The target is a phasin domain-containing protein from Halomonadaceae.

Target sequence: MSNATLDQATQQFESLFFAPARSYAALSLDYTEKLLAAQFDAVKAYSDVSLSQARAALDIKDAEGLRSYVEGQQKAAQDLSERLKDDAEKVVAMNQEFVQKSQKLAEDNLKAASKSTTKTTAK

Starting binder: SIEKIKELIKESLEAAVKVSKLYLEVLESLAISGEEGIEKLKEFLEALKESNEINEELLKEIEKMIN

Co-folded model of the target and the binder:
């Protein structure tokens, strides 16, 4: 068993298993990074709205203050609903991009493996 | 009464927090699948309806005290 034979087996495992695995891991990390960024933005929006409404509730001292609180709640609900629409579209798009890239990578790896097998039989 | 109004304000804040938490949960569920996202969206919309009902009741209690 020579070092050249061990090096050749290592190259075969690299191209068939390790390189594809690293490529899938890189795609997953990219998706996770984008998703985490979107989640931090959403938590900030949630926190800003929640704190604003809590402060409005502390300032209720008369009927006008209560009316202002209710109007603030209605606006916060509308703003969150509109933001949810935009943020949901972004998250769906990020998920679709990840799925498409993962499928493309799987197709390319299967095509490469098929070519390797076919080459051994062809003249 | 004042006590009823205090209770409704507390319920109103709790409902608002629930709506905001469900907003985050919809986004998390959509990252998993569209079907899970739709189920969470239904919960979000129901929480919005409940929040609005509490706030409408709060305004009615204030009008009773003024009149």
């Amino acid at each position: 068993m020579s070092n050249a034979t061990l090096d050749q087996a290592t190259q075969q495992f690299e191209s068939l298993f390790f390189a594809p695995a690293r490529s899938y891991a890189a795609l997953s990390l990219d998706y996770t990074e984008k998703l985490l960024a979107a989640q931090f933005d959403a938590v900030k929006a949630y926190s800003d709205v929640s704190l604003s409404q809590a402060r409005a509730a502390l300032d209720i001292k008369d009927a006008e203050g209560l009316r202002s609180y209710v109007e603030g709640q209605q606006k916060a609900a509308q703003d969150l609903s509109e933001r949810l629409k935009d943020d949901a579209e972004k998250v769906v798009a990020m998920n679709q991009e990840f799925v498409q890239k993962s499928q493309k990578l799987a197709e390319d790896n299967l095509k490469a493996a098929s070519k390797s097998t076919t080459k051994t039989t062809a003249k | 009464s004042i006590e009823k109004i205090k209770e409704l304000i507390k319920e109103s804040l709790e409902a608002a927090v629930k709506v905001s938490k469900l907003y985050l949960e919809v986004l998390e569920s959509l990252a998993i699948s569209g079907e899970e996202g739709i189920e969470k969206l239904k919960e979000f919309l129901e929480a919005l309806k409940e929040s609005n009902e509490i706030n409408e009741e709060l305004l009615k209690e204030i009008e009773k005290m003024i009149n």

Every structure and binding outcome here is a prediction drawn from a modeled interface, not a measurement.

What does Ala31→Ser do to the binder, given that this alanine touches target Leu35 and hydrogen-bonds through its backbone to target Tyr31 and Asn95? Predicted binding is essentially unchanged, and the starting binder remains the working design. Serine keeps the Leu35 contact but loses the hydrogen bonds, which suggests that they contribute little.

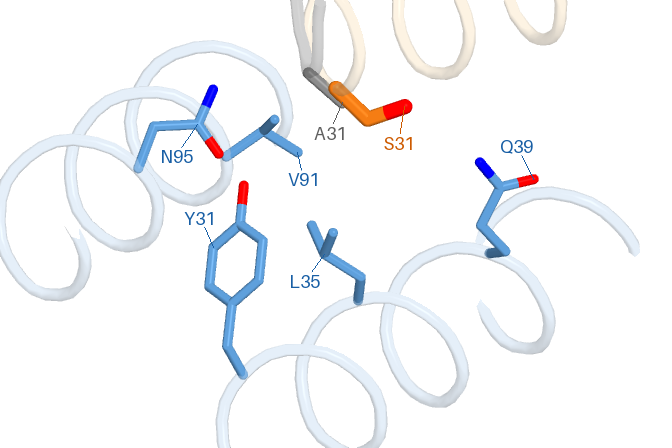
Binder Ala31→Ser is shown near target Tyr31, Leu35 and Asn95, with the old side chain gray, the new one orange and target residues blue. Here and below, any dashes link polar atoms that lie close in one sampled model; the description keeps to bonds found in a majority of the models.

Binder Val26, on the first helix, rests against target Leu84, so how does Val26→Leu fare? Predicted affinity falls sharply, and valine stays. The variant cannot be placed reliably on the target, so its contacts are unknown; the longer leucine may not fit where the compact valine does.

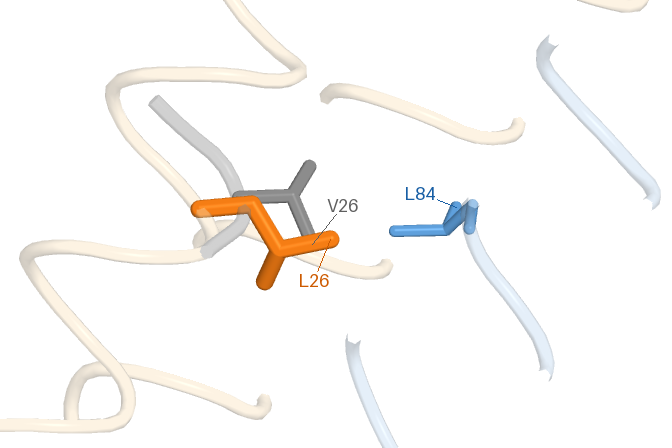
Binder Val26→Leu is shown beside target Leu84.

What if Gly34→Pro and Glu63→Asp are made together, at opposite ends of the binder's second helix, where neither old residue has a lasting target contact? The result is a far better predicted binder and becomes the working design. Pro34 lies against target Val92 and Asn95, and Asp63 forms a salt bridge with target Arg67. The binder also shifts: its Tyr23 gains contacts with target Ala42 and Tyr46, while its Ser12 and Leu13 leave target Tyr69 and Ala57, respectively. Proline may stiffen the start of the helix while the charge pair secures the other end, but this round cannot divide the credit.

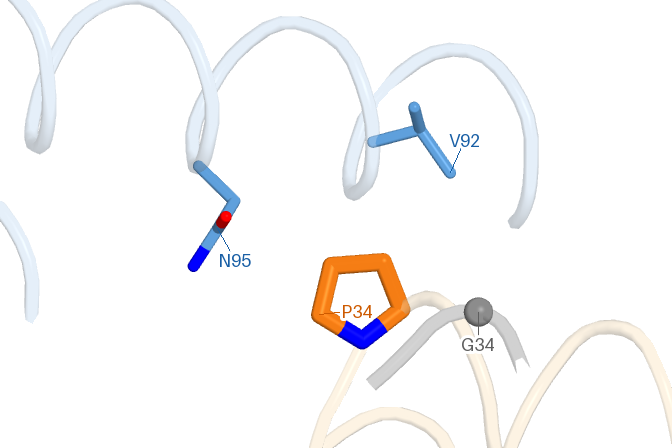
Binder Gly34→Pro is shown with target Val92 and Asn95.

Binder Tyr23 now hydrogen-bonds to the backbone of target Ala42 and touches target Tyr46, Leu80 and Leu84; what follows from Tyr23→Val? The substitution is strongly disfavored by the calculation, and tyrosine is kept. No dependable bound arrangement emerges. Valine has no hydroxyl for the hydrogen bond and is probably too short to span these residues.

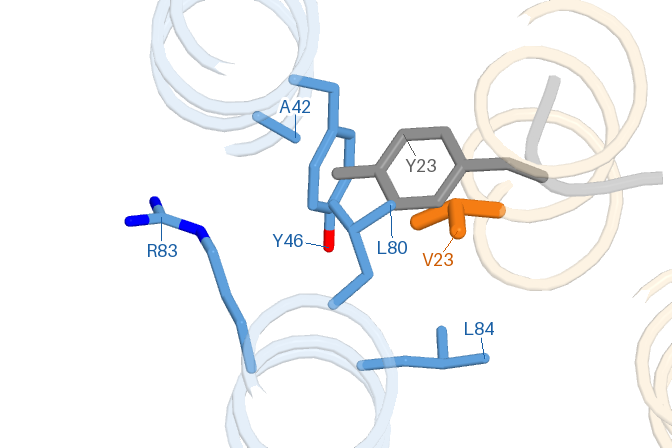
Binder Tyr23→Val is shown among target Ala42, Tyr46, Leu80 and Leu84.

How about Pro34→Ser with Ile62→Trp, when the proline meets target Val92 and Asn95 and the isoleucine meets target Ala63, Leu66 and Arg67? Predicted binding is reduced, so neither is carried forward. Ser34 has no stable partner, and Trp62 touches target Asp62, Ala63 and Leu66. The binder shifts, and its Tyr23 loses the hydrogen bond to target Ala42 and the contact with target Tyr46. Either the loss of proline or the bulk of tryptophan could be responsible.

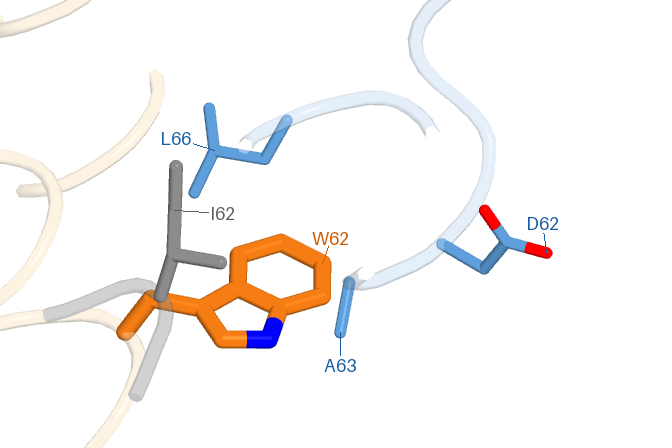
Binder Ile62→Trp is shown near target Asp62, Ala63 and Leu66, with the old binder laid onto the new pose.

Where binder Phe44 sits against target Ser81 and Leu84, what comes of the more polar ring of Phe44→His? Predicted affinity holds about level, and the working design keeps phenylalanine. Histidine preserves both contacts and adds a hydrogen bond to Ser81, although binder Tyr23 loses its bond to target Ala42. The new bond may merely offset that loss and the cost of burying a polar ring.

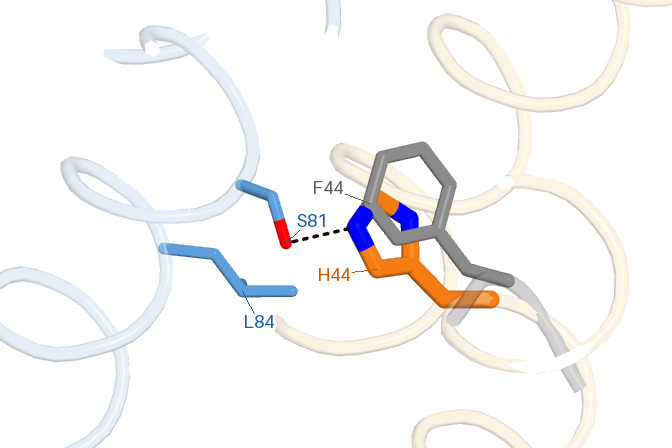
Binder Phe44→His is shown with target Ser81 and Leu84.

Binder Leu24 touches target Tyr46, so what should we expect of Leu24→Phe? Predicted affinity rises, and Phe24 joins the working design. In this model the ring reaches target Ala42 and Val43 as well as Tyr46. A broad aromatic face probably covers this largely nonpolar patch better than leucine does.

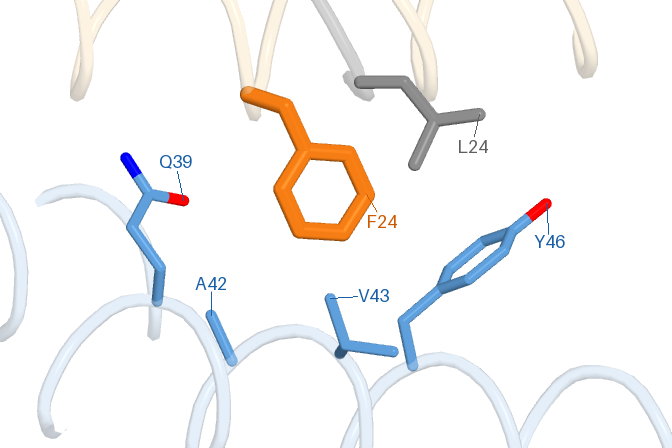
Binder Leu24→Phe is shown near target Ala42, Val43 and Tyr46.

What happens with Ile5→Leu, at a residue that only grazes target Leu66, together with Phe24→Leu, at the ring lying on target Ala42, Val43 and Tyr46? This variant is a poorer predicted binder and is set aside. Leu5 makes no lasting contact, Leu24 touches the same three residues as the ring, and binder Ser20 loses a hydrogen bond to target Tyr46. Given the previous round, losing phenylalanine is the likelier cause, perhaps through a looser fit against the same neighbors.

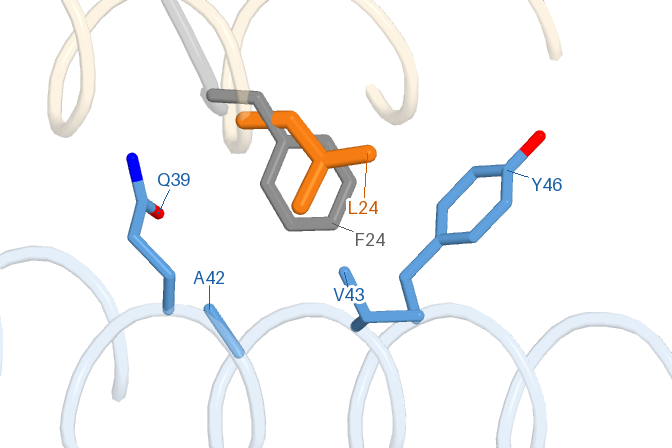
Binder Phe24→Leu is shown near target Ala42, Val43 and Tyr46.

Binder Leu27 contacts target Leu84 and Asp87, and binder Asp63 lies against target Arg67 in a salt bridge; how do Leu27→Ile and Asp63→Glu fare together? Predicted affinity decreases greatly, and both are dropped. Ile27 keeps both contacts and adds target Ala42, and Glu63 retains the salt bridge, so the local contacts explain little. Elsewhere, binder Ser20 loses its hydrogen bond to target Tyr46, and binder Leu48 and Asn55 part from target Ala77 and Gln74. Altered branching or length may disturb how the helices settle, though neither substitution is tested alone.

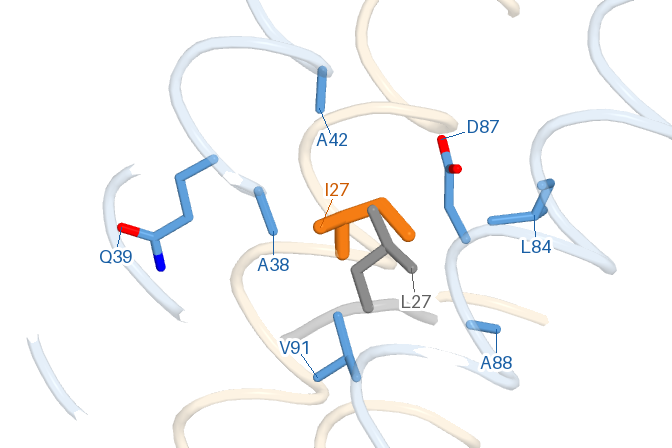
Binder Leu27→Ile is shown among target Gln39, Ala42, Leu84 and Asp87.

Midway along the second helix, binder Leu48 faces target Ala77, so what does Leu48→Val do? Predicted binding is improved, and the working design takes on Val48. Valine still touches Ala77, while binder Phe44 gains target Leu80 and binder Leu45 gains target Ser81. The shorter side chain plausibly lets the neighboring turn of helix sit closer.

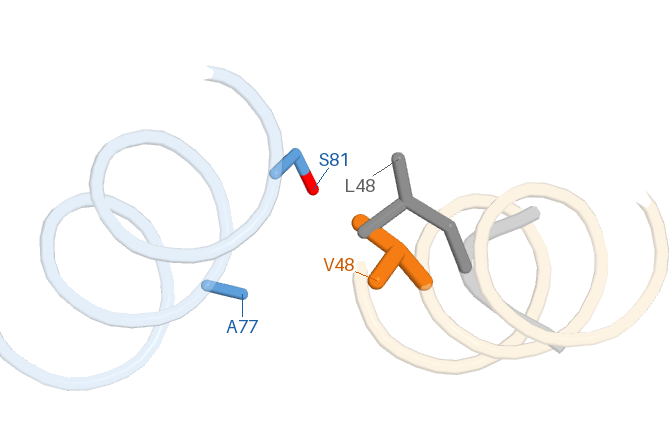
Binder Leu48→Val is shown with target Ala77 and Ser81.

What about Leu41→Gln with Phe44→Trp, where the leucine touches target Leu84 and Lys85 and the phenylalanine touches target Leu80, Ser81 and Leu84? The pair makes a far poorer predicted binder and is discarded. The calculation finds no trustworthy placement for it. Glutamine may bring an unsatisfied polar group into a hydrophobic patch, tryptophan may crowd that patch, or both.

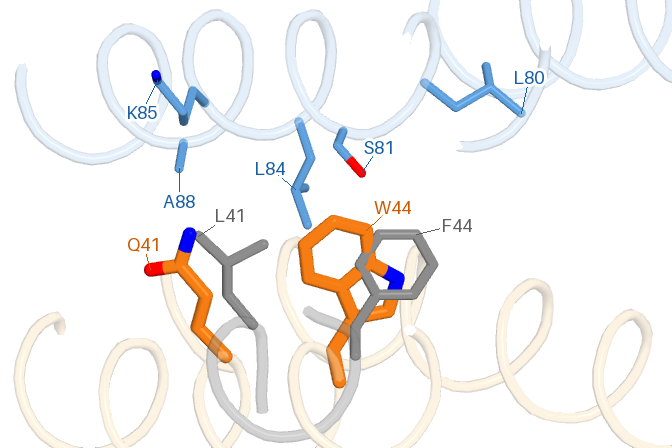
Binder Leu41→Gln and Phe44→Trp are shown near target Leu80, Ser81, Leu84 and Lys85.

Binder Ile9 just brushes target Leu66; what is the effect of Ile9→Met? Predicted binding stays about the same, and isoleucine remains. The flexible methionine makes fuller contact with Leu66, but this spot seems too peripheral for that to matter.

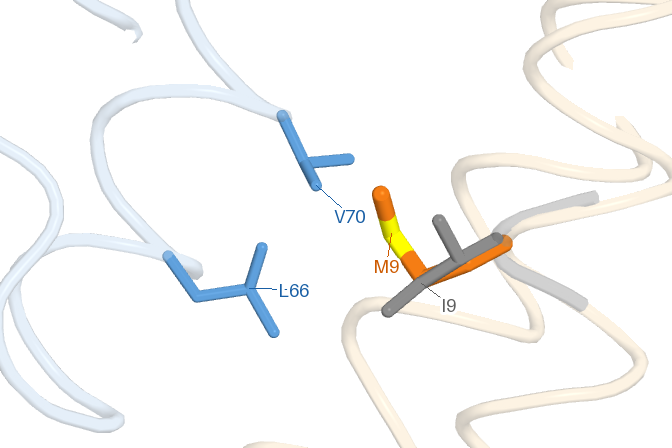
Binder Ile9→Met is shown with target Leu66 and Val70.

How do Asn52→Thr and Asn55→Phe play out, when binder Asn52 hydrogen-bonds to target Gln74 and binder Asn55 lies against target Val70 and Gln74? Predicted affinity falls, so both asparagines stay. Thr52 loses the hydrogen bond and hardly reaches Gln74. Phe55 keeps the old contacts and adds target Gln73, while binder Phe44 leaves target Leu80. The missing bond or the bulky ring could each account for the decline.

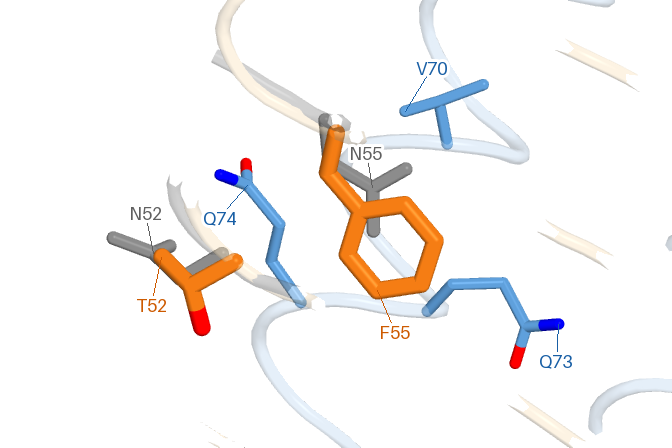
Binder Asn52→Thr and Asn55→Phe are shown near target Val70, Gln73 and Gln74.

And Lys6→Ile, at a binder position with no regular partner on the target? Predicted affinity scarcely moves, and lysine is retained. Isoleucine finds no partner either, which is probably why trading a charge for a hydrophobic group has so little effect.

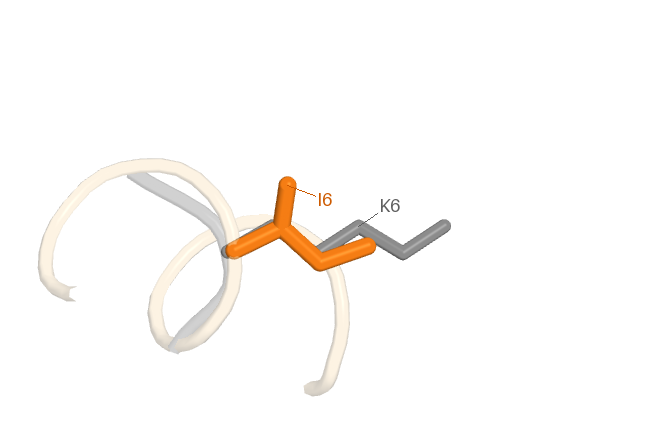
Binder Lys6→Ile is shown with no target residue close enough to draw.

Binder Glu56 hydrogen-bonds to target Gln74, so what does shortening it by Glu56→Asp bring? Predicted binding is effectively unchanged, and the working design keeps glutamate. Aspartate also bonds to Gln74, and binder Asn52 adds a backbone hydrogen bond to it. A carboxylate of either length apparently serves.

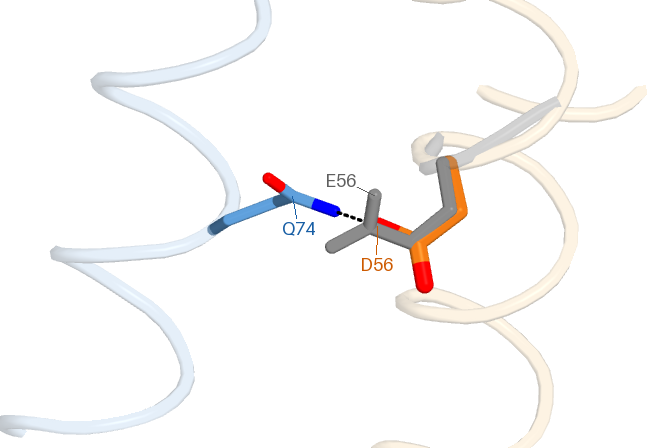
Binder Glu56→Asp is shown beside target Gln74.

What results from Ile9→Trp with Asn55→Ser, when the isoleucine skims target Leu66 and the asparagine touches target Val70 and Gln74? The pair is neither clearly favored nor disfavored by the calculation and is not adopted. Trp9 lies against target Ile60 and Leu66, while Ser55 keeps only Gln74. A gain may cancel a loss, or neither change may matter much.

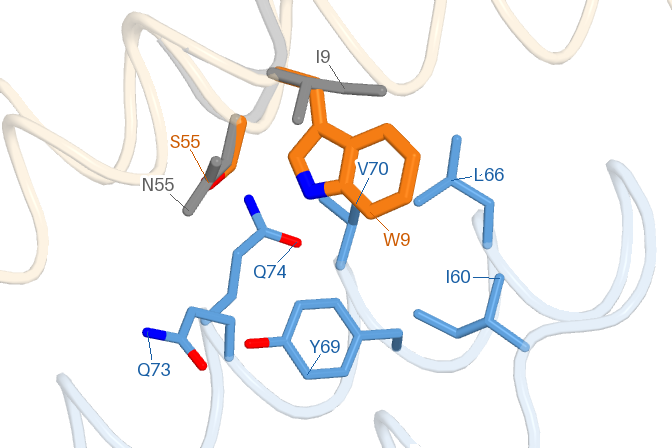
Binder Ile9→Trp and Asn55→Ser are shown near target Ile60, Leu66, Val70 and Gln74.

Which design, then, is best overall? It is the working design carrying Leu24→Phe, Gly34→Pro, Leu48→Val and Glu63→Asp, a far better predicted binder than the start, with a confidently modeled interface.

Final binder: SIEKIKELIKESLEAAVKVSKLYFEVLESLAISPEEGIEKLKEFLEAVKESNEINEELLKEIDKMIN

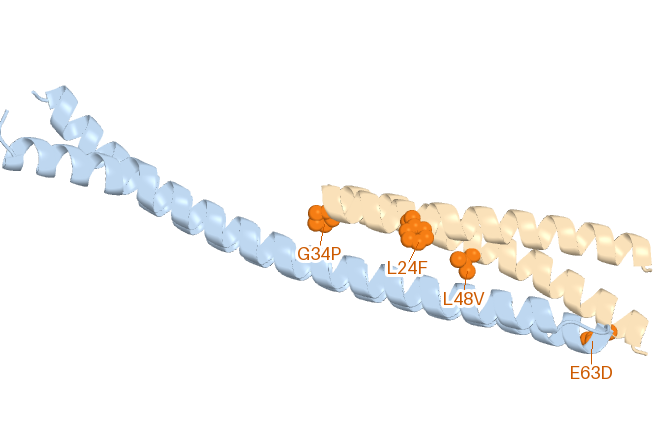
The whole final complex is shown with the target pale blue, the binder pale orange and the side chains that differ from the start as orange spheres.

So what does this target want from a binder? On the binder's first helix, the predictions favor two aromatic residues: Tyr23, which bonds to the backbone of target Ala42 and spans target Tyr46, Leu80 and Leu84, and Phe24, which lies on target Tyr46. They also favor a compact Val26 against target Leu84.

On the second helix, they favor a small hydrophobic Val48 opposite target Ala77, and accept either phenylalanine or histidine at position 44. The best design also has Pro34 against target Val92 and Asn95, Leu41 and Ile62 making nonpolar contacts, Asn52 bonded to target Gln74, and Asp63 paired with target Arg67, although the evidence for these comes from paired substitutions.

The predictions argue against valine at binder position 23 and leucine at 26, and against the combinations Ile27 with Glu63, Gln41 with Trp44, Ser34 with Trp62, and Thr52 with Phe55. The substitutions tried at binder positions 6, 9, 31 and 56 bring no clear predicted gain, even where they add a contact.